# Mutational analysis of a nanobody designed against a Pseudomonas SRPBCC family protein

The target was an SRPBCC family protein from Pseudomonas: MTNAYASIKIDVDADQIWQLMGGFGSLPDWLPFVVESQLSEGGRVRHLKDIEGNVIIERLLSFNEAEKSYRYTIIEGPAPIKDYDSTLRVLTDVSGKSAKVEWFCTFTATHISQAEAESLFTQFYQDGLTALKQAVEAR

The starting nanobody, numbered sequentially along its chain, was: DVQLQESGGGLVQAGGSLRLSCAASGSSVNLYLRGWWRQAPGKEREFVARIIGKSYIKLADSVKGRFTISIDSAENTLALQMNRLKPEDTAVYYCFAYSSQSYWGQGTQVTVSS

Predicted complex (target, then binder):
Amino acid sequence: MTNAYASIKIDVDADQIWQLMGGFGSLPDWLPFVVESQLSEGGRVRHLKDIEGNVIIERLLSFNEAEKSYRYTIIEGPAPIKDYDSTLRVLTDVSGKSAKVEWFCTFTATHISQAEAESLFTQFYQDGLTALKQAVEAR
Amino acid sequence: DVQLQESGGGLVQAGGSLRLSCAASGSSVNLYLRGWWRQAPGKEREFVARIIGKSYIKLADSVKGRFTISIDSAENTLALQMNRLKPEDTAVYYCFAYSSQSYWGQGTQVTVSS
């Protein structure tokens, strides 16, 4: 069992972050690694294209508007992993003026070491959350 | 902010070799993905090679066995060793990096004569 976790503080209210981040089809709007996203199966599946031209297909496992959280898995993709279970969520800071975004997962590495896989996903999440912060703050 | 600067392009005869280098400068970030794309006249920019982290490498099928991508972590430079070059490899080669955003170099011309 391999896992990764990243978080970032953004000095805007959680609703503003969720408006951008919370759409399952919204990755291209804030995550530059993903250039296209198309939804199918009533919005429960996203068909992504990354900056390398790879196809990534992901399925929504749960979605909670009130908690500003969703969980998803990978059906098909190029990463050397399986059993990917990832959560993206927004938590209101105690001040109510800022929010914390968390991105975390569990998975099994298949063709690289567990340590290398943890490092790569942690960095990917950290970089993605930095991009989210920049996109939210540019609004 | 990160600036990418390519070097090592030029003219070479078919069967020859070239080594491209890409230096990153500006704001220091831990770059997640680094790689090389190329664009031949009249064609779309196409993927050549990339490395994620220190060792997760992908090469386009057309260059497998001929090109090698590497990072010199001491100098924070990305390299592309191009062997057994063909006229079809003629293109402008762009250094690319990704972390929280994408960065492109200005490109270096590689011309392979028959």

All structures and binding effects described here came from computation rather than measurement.

## Variant 1: S100Y

As for S100Y in CDR3, the binder was predicted to bind worse than its parent, the starting design. Ser100 had rested against target Thr130 and Ala131, and the tyrosine also reached Asp127 and Gln134. However, a backbone hydrogen bond from binder Asn30 to target Gln123 disappeared, suggesting that the bulky ring was accommodated at a cost elsewhere.

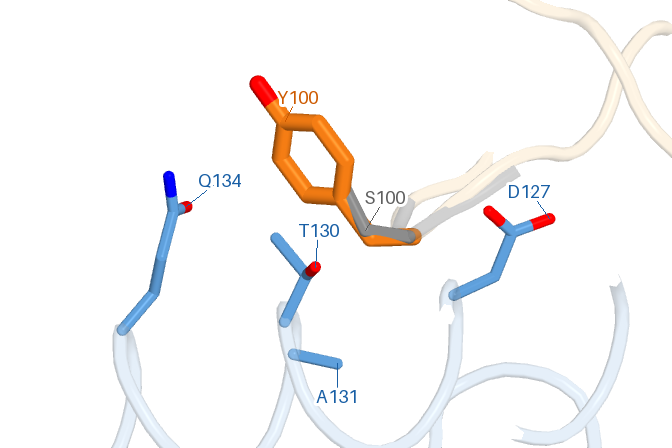
S100Y beside target Asp127, Thr130, Ala131 and Gln134, with the old side chain gray, the new one orange and target residues blue. Only one of the repeated predictions is pictured each time, with dashes for its possible hydrogen bonds; the discussion ignores those that don't recur across predictions.

## Variant 2: Y56K

With Y56K in CDR2, the binder was expected to hold the target far less firmly. Tyr56 had lain against target Pro80 and hydrogen-bonded to the backbone of Pro78, whereas the variant could not be placed reliably. A flexible, charged lysine was probably a poor substitute for an aromatic face against this proline-rich loop.

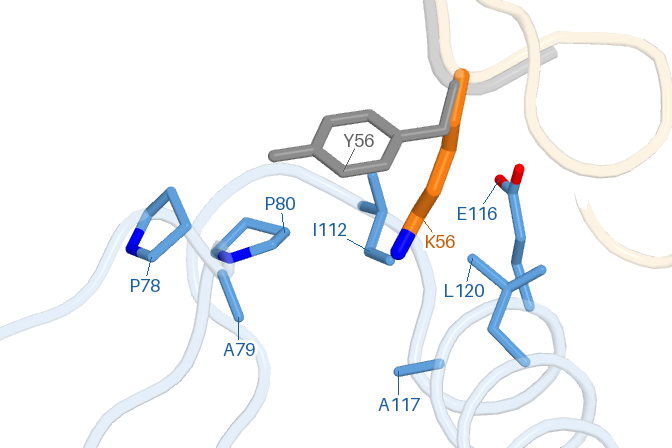
Y56K near target Pro78, Ala79, Pro80 and Glu116.

## Variant 3: R50I

For the CDR2 mutation R50I, computed binding was much weaker than the parent's. Arg50 had formed a salt bridge with target Glu52, which a short, nonpolar isoleucine cannot reproduce. Loss of that charge pairing was the likely cause, although no dependable complex emerged to confirm it.

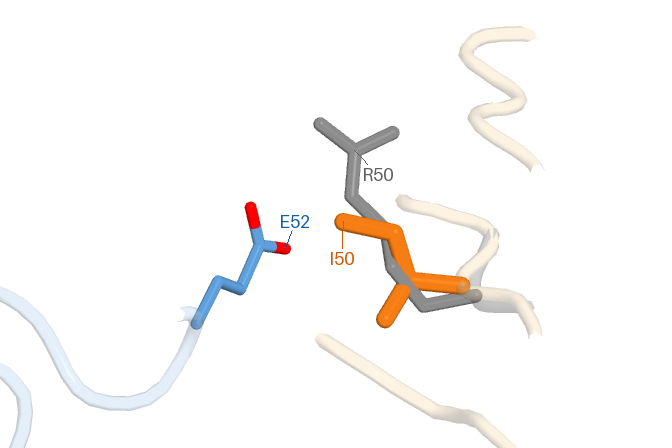
R50I shown with target Glu52.

## Variant 4: S55R/Y56P

The CDR2 pair S55R/Y56P likely disfavored complex formation to a large degree. Ser55 had hydrogen-bonded to target Glu116 and Tyr56 had engaged target Pro78 and Pro80, but the variant's binding mode was uncertain. Proline removes the aromatic ring and constrains the backbone, while arginine adds bulk and charge, so either could have been responsible.

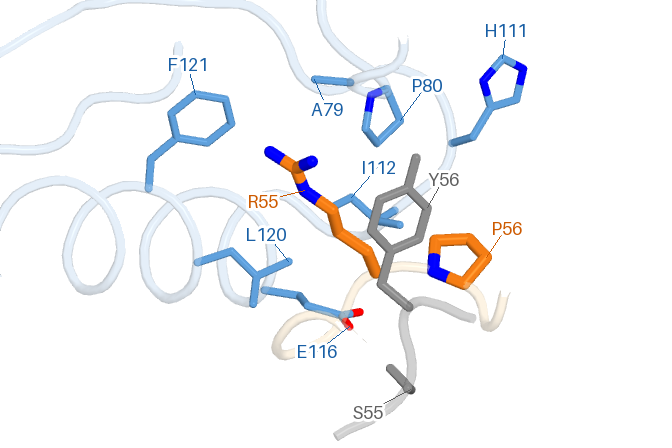
S55R/Y56P near target Pro80, His111, Glu116 and Leu120.

## Variant 5: K54S/S100A

As for K54S/S100A, the binder ended up with better predicted binding, and this variant became the parent. Neither lysine nor serine at CDR2 position 54 touched the target consistently at this stage. In CDR3, Ala100 kept the contacts with target Thr130 and Ala131 and added a backbone hydrogen bond to Asp127.

Elsewhere, binder Lys58 gained a salt bridge with target Glu52, binder Tyr32 and Leu33 exchanged some partners, and binder Asn30 lost its hydrogen bond. A small side chain at position 100 may suit the adjacent target helix, but the two mutations' contributions could not be separated.

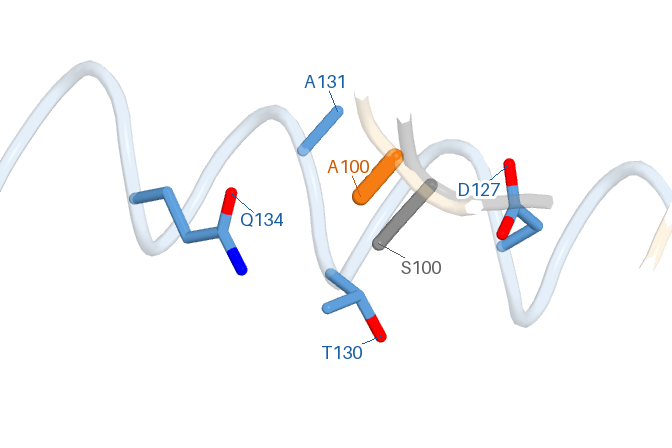
S100A beside target Asp127, Thr130, Ala131 and Gln134.

## Variant 6: R50M/Y98V

With R50M/Y98V, the modelled binder held the target much less firmly. In the parent, Arg50 paired with target Glu52, while CDR3 Tyr98 nestled against target Pro32, Phe33 and Ile51 and hydrogen-bonded to the Phe33 backbone. The variant had no trustworthy placement, plausibly because it gave up both a complementary charge and a broad aromatic surface.

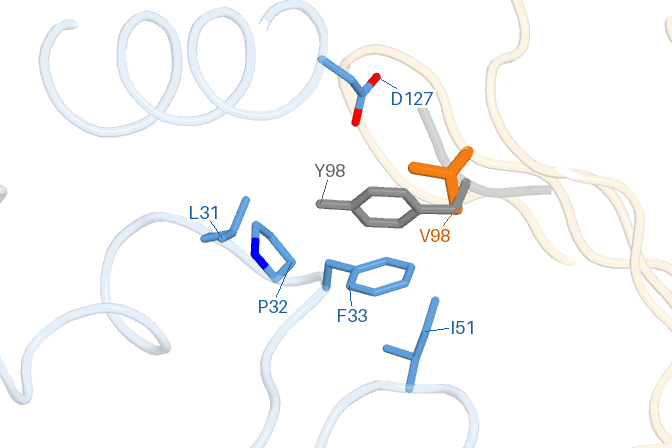
Y98V near target Pro32, Phe33 and Ile51.

## Variant 7: L31F

For L31F in CDR1, predicted binding was stronger than the parent's, and the mutation was carried forward. Leu31 had made no lasting target contact, and Phe31 only grazed target Leu120. The binder nevertheless shifted: its Tyr32 left target Gln123 and Asp127 for Phe33 and Leu120, and its Leu33 moved from target Phe33 to Glu52. The benefit may therefore have been indirect, arising from a more hydrophobic seat for Tyr32.

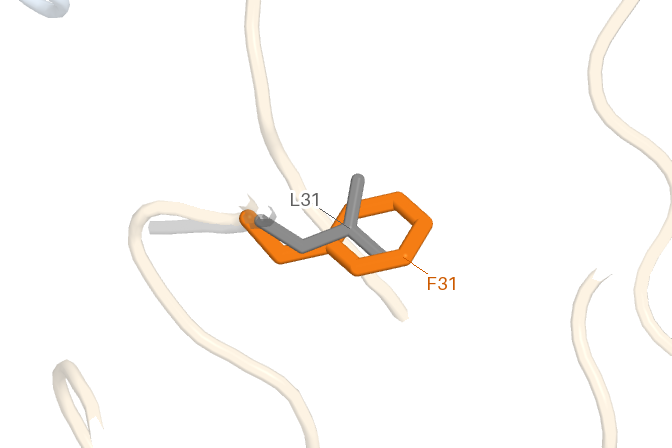
L31F, with no target residue near enough to be drawn.

## Variant 8: S28N

S28N in CDR1 likely disfavored complex formation relative to the new parent. Neither residue engaged the target steadily, and the only contact change was an added hydrogen bond from binder Ser99 to target Asp127. The contacts did not explain the decline.

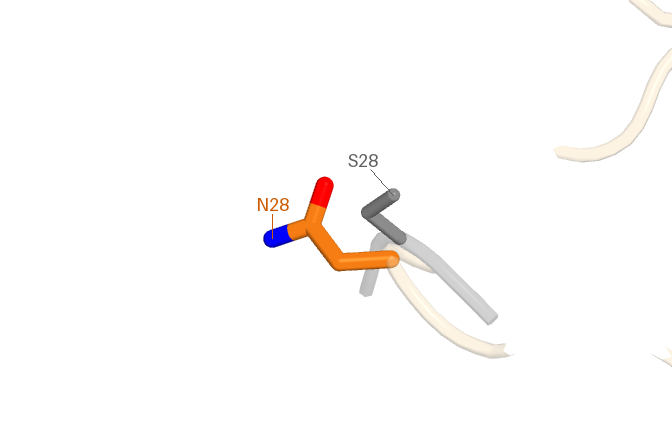
S28N, with no target residue within drawing distance.

## Variant 9: Y98R

As for Y98R, the binder was computed to bind far worse. Tyr98 had contacted target Pro32, Phe33, Ile51 and Phe124. Arginine kept only Phe33 among these, lost the hydrogen bond to its backbone, and formed salt bridges with target Asp50 and Glu52. Binder Tyr32 also parted from both target phenylalanines. The new charge pairs apparently could not compensate for poorer coverage of this hydrophobic patch.

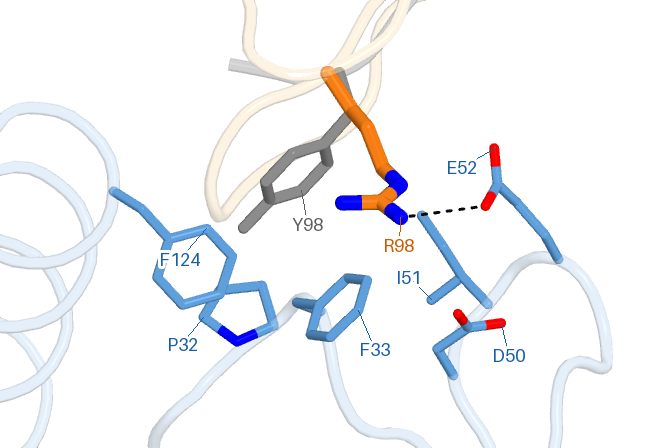
Y98R among target Pro32, Phe33, Asp50, Ile51, Glu52 and Phe124.

## Variant 10: Y32F

With Y32F in CDR1, the binder was predicted to hold the target less firmly. Phenylalanine retained the tyrosine's contacts with target Phe33, Leu120 and Phe124. Binder Leu33 gained contact with target Phe33, while binder Ile52 lost target Pro80. The hydroxyl thus seemed to matter, although the contacts at position 32 did not show why.

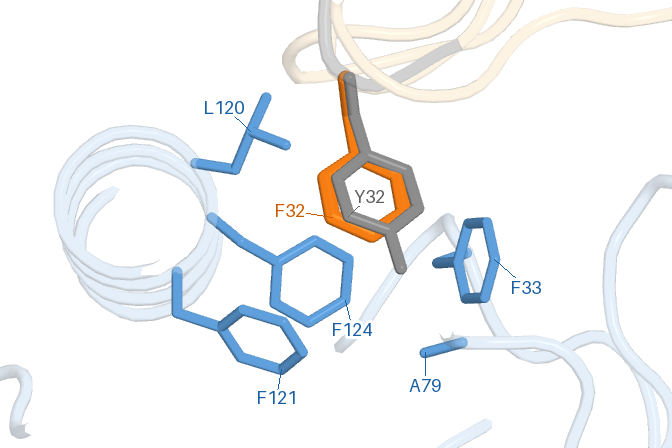
Y32F beside target Phe33, Leu120 and Phe124.

## Variant 11: S55N/Y98D

For S55N/Y98D, expected binding was far weaker than the parent's. Ser55 had only brushed target His111, Ile112 and Glu116, whereas Tyr98 had covered the hydrophobic patch around target Phe33. No reliable arrangement was found for the variant. Aspartate would cover that patch poorly and might be repelled by target Asp50 and Glu52, though S55N could also have contributed.

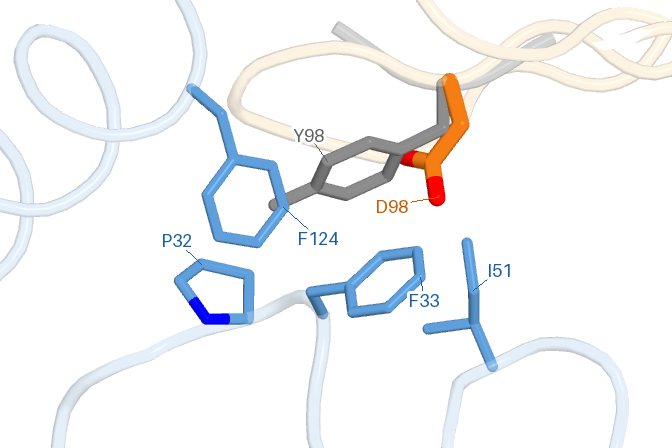
Y98D near target Pro32, Phe33, Ile51 and Phe124.

## Variant 12: Y32F/S99N

Y32F/S99N likely disfavored complex formation strongly. Tyr32 had sat against target Phe33, Leu120 and Phe124, and CDR3 Ser99 had lightly touched target Asp127, but the new contacts could not be assigned with confidence. Because Y32F alone had cost less in the same parent, Asn99 appeared to add to the penalty.

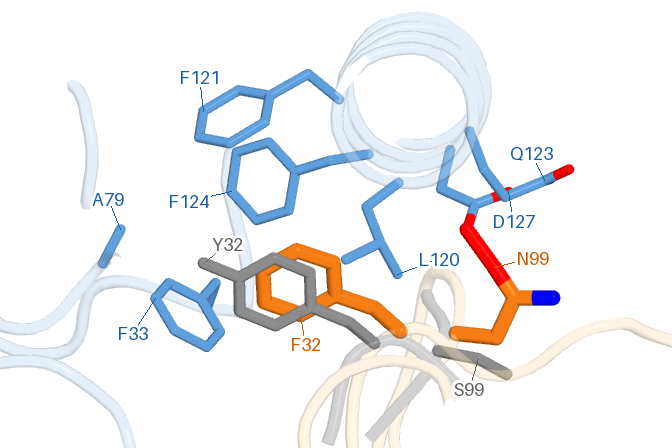
Y32F/S99N near target Phe33, Leu120, Phe124 and Asp127.

## Variant 13: R34M/S99N

As for R34M/S99N, the binder ended up with much worse predicted binding. Arg34 in CDR1 had no persistent target contact, Ser99 lay at the fringe of target Asp127, and the variant's orientation was unresolved. These sparse contacts explained little. The recurrence of S99N cast suspicion on it, but Arg34 might have mattered through its charge or by supporting the binder's loops.

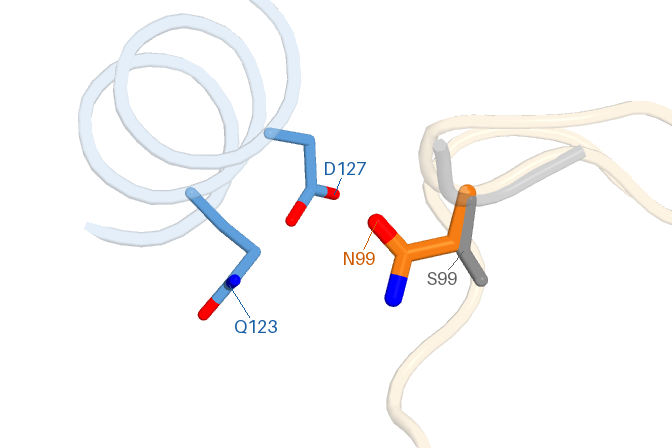
S99N near target Gln123 and Asp127.

## Variant 14: I52Y/S99K

With I52Y/S99K, the modelled binder held the target far less firmly. Ile52 in CDR2 had leaned on target Pro80, whereas tyrosine merely skimmed Pro78 and Glu116. Lys99 formed a salt bridge with target Asp127, and new hydrogen bonds appeared elsewhere. However, binder Tyr32, Leu33 and Tyr98 lost target Phe33, Glu52 and Phe124, respectively. Whichever mutation was responsible, polar gains again seemed unable to offset lost packing.

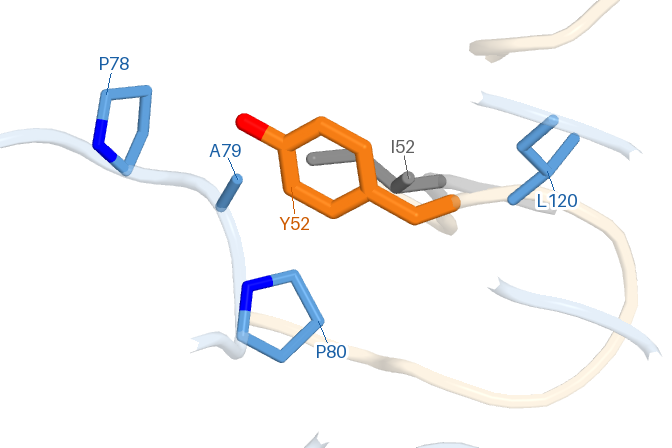
I52Y beside target Pro78, Ala79, Pro80 and Leu120.

## Variant 15: Y32W/I52R

For Y32W/I52R, computed binding was weaker than the parent's. Trp32 kept target Phe33 and Phe124, added Gln123, and hydrogen-bonded to the backbone of Leu120 instead of resting against that residue. Arg52 gave up target Pro80 for salt bridges with Asp50 and Glu52. The binder shifted, losing the parent's hydrogen bonds from Ser54 to target Glu116 and the contact between Tyr56 and target His111. The two larger side chains may together have displaced CDR2.

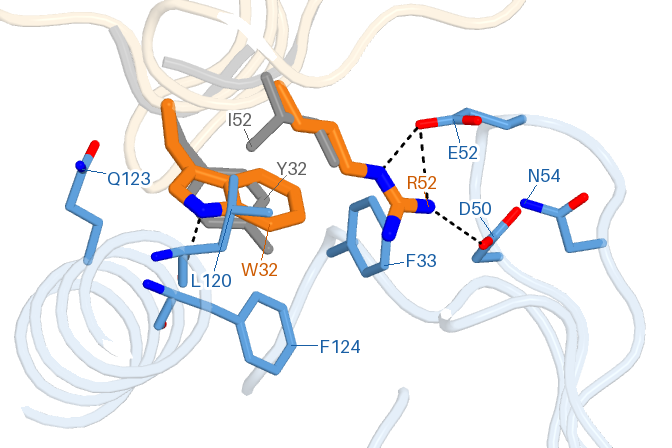
Y32W/I52R among target Phe33, Asp50, Glu52, Leu120 and Phe124.

## The final design and the target's preferences

The best design was variant 7, which carried L31F/K54S/S100A and was predicted to bind far better than the starting nanobody, with a confidently modelled interface.

Its sequence was: DVQLQESGGGLVQAGGSLRLSCAASGSSVNFYLRGWWRQAPGKEREFVARIIGSSYIKLADSVKGRFTISIDSAENTLALQMNRLKPEDTAVYYCFAYSAQSYWGQGTQVTVSS

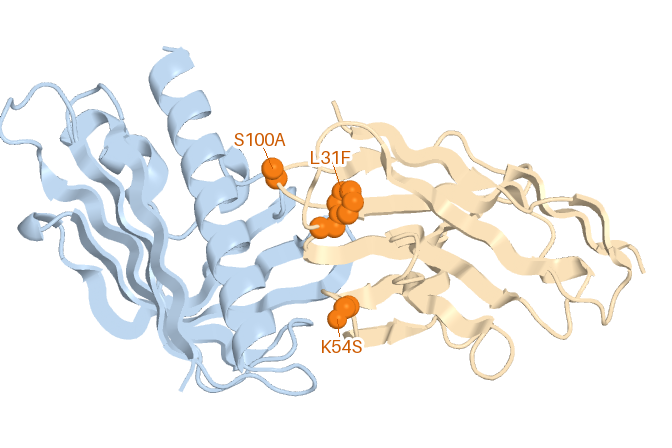
The final complex, with the target pale blue, the binder pale orange and the side chains changed by L31F/K54S/S100A as orange spheres.

The predictions favored a binder with tyrosines at positions 32 and 98, which together covered target Pro32, Phe33, Ile51, Leu120 and Phe124, assisted by binder Phe96 at Ile51. They also favored a positively charged Arg50 opposite target Glu52, flanked by binder Leu33 and Trp37, and an aromatic Tyr56 alongside the aliphatic Ile52 at target Pro80. Small residues at binder positions 54 and 100 were preferred as a pair, and in the final complex they hydrogen-bonded to target Glu116 and Asp127, respectively. Binder Phe31 appeared to help indirectly.

The predictions argued against removing the charge of binder Arg50, replacing the tyrosines at positions 32, 56 and 98, or placing a bulky ring at position 100. Enlarging binder Ile52 or Ser99 was also unfavorable, although this was examined only in double mutants. Additional salt bridges to the target's acidic residues did not improve predicted binding when they came at the expense of the existing aromatic contacts.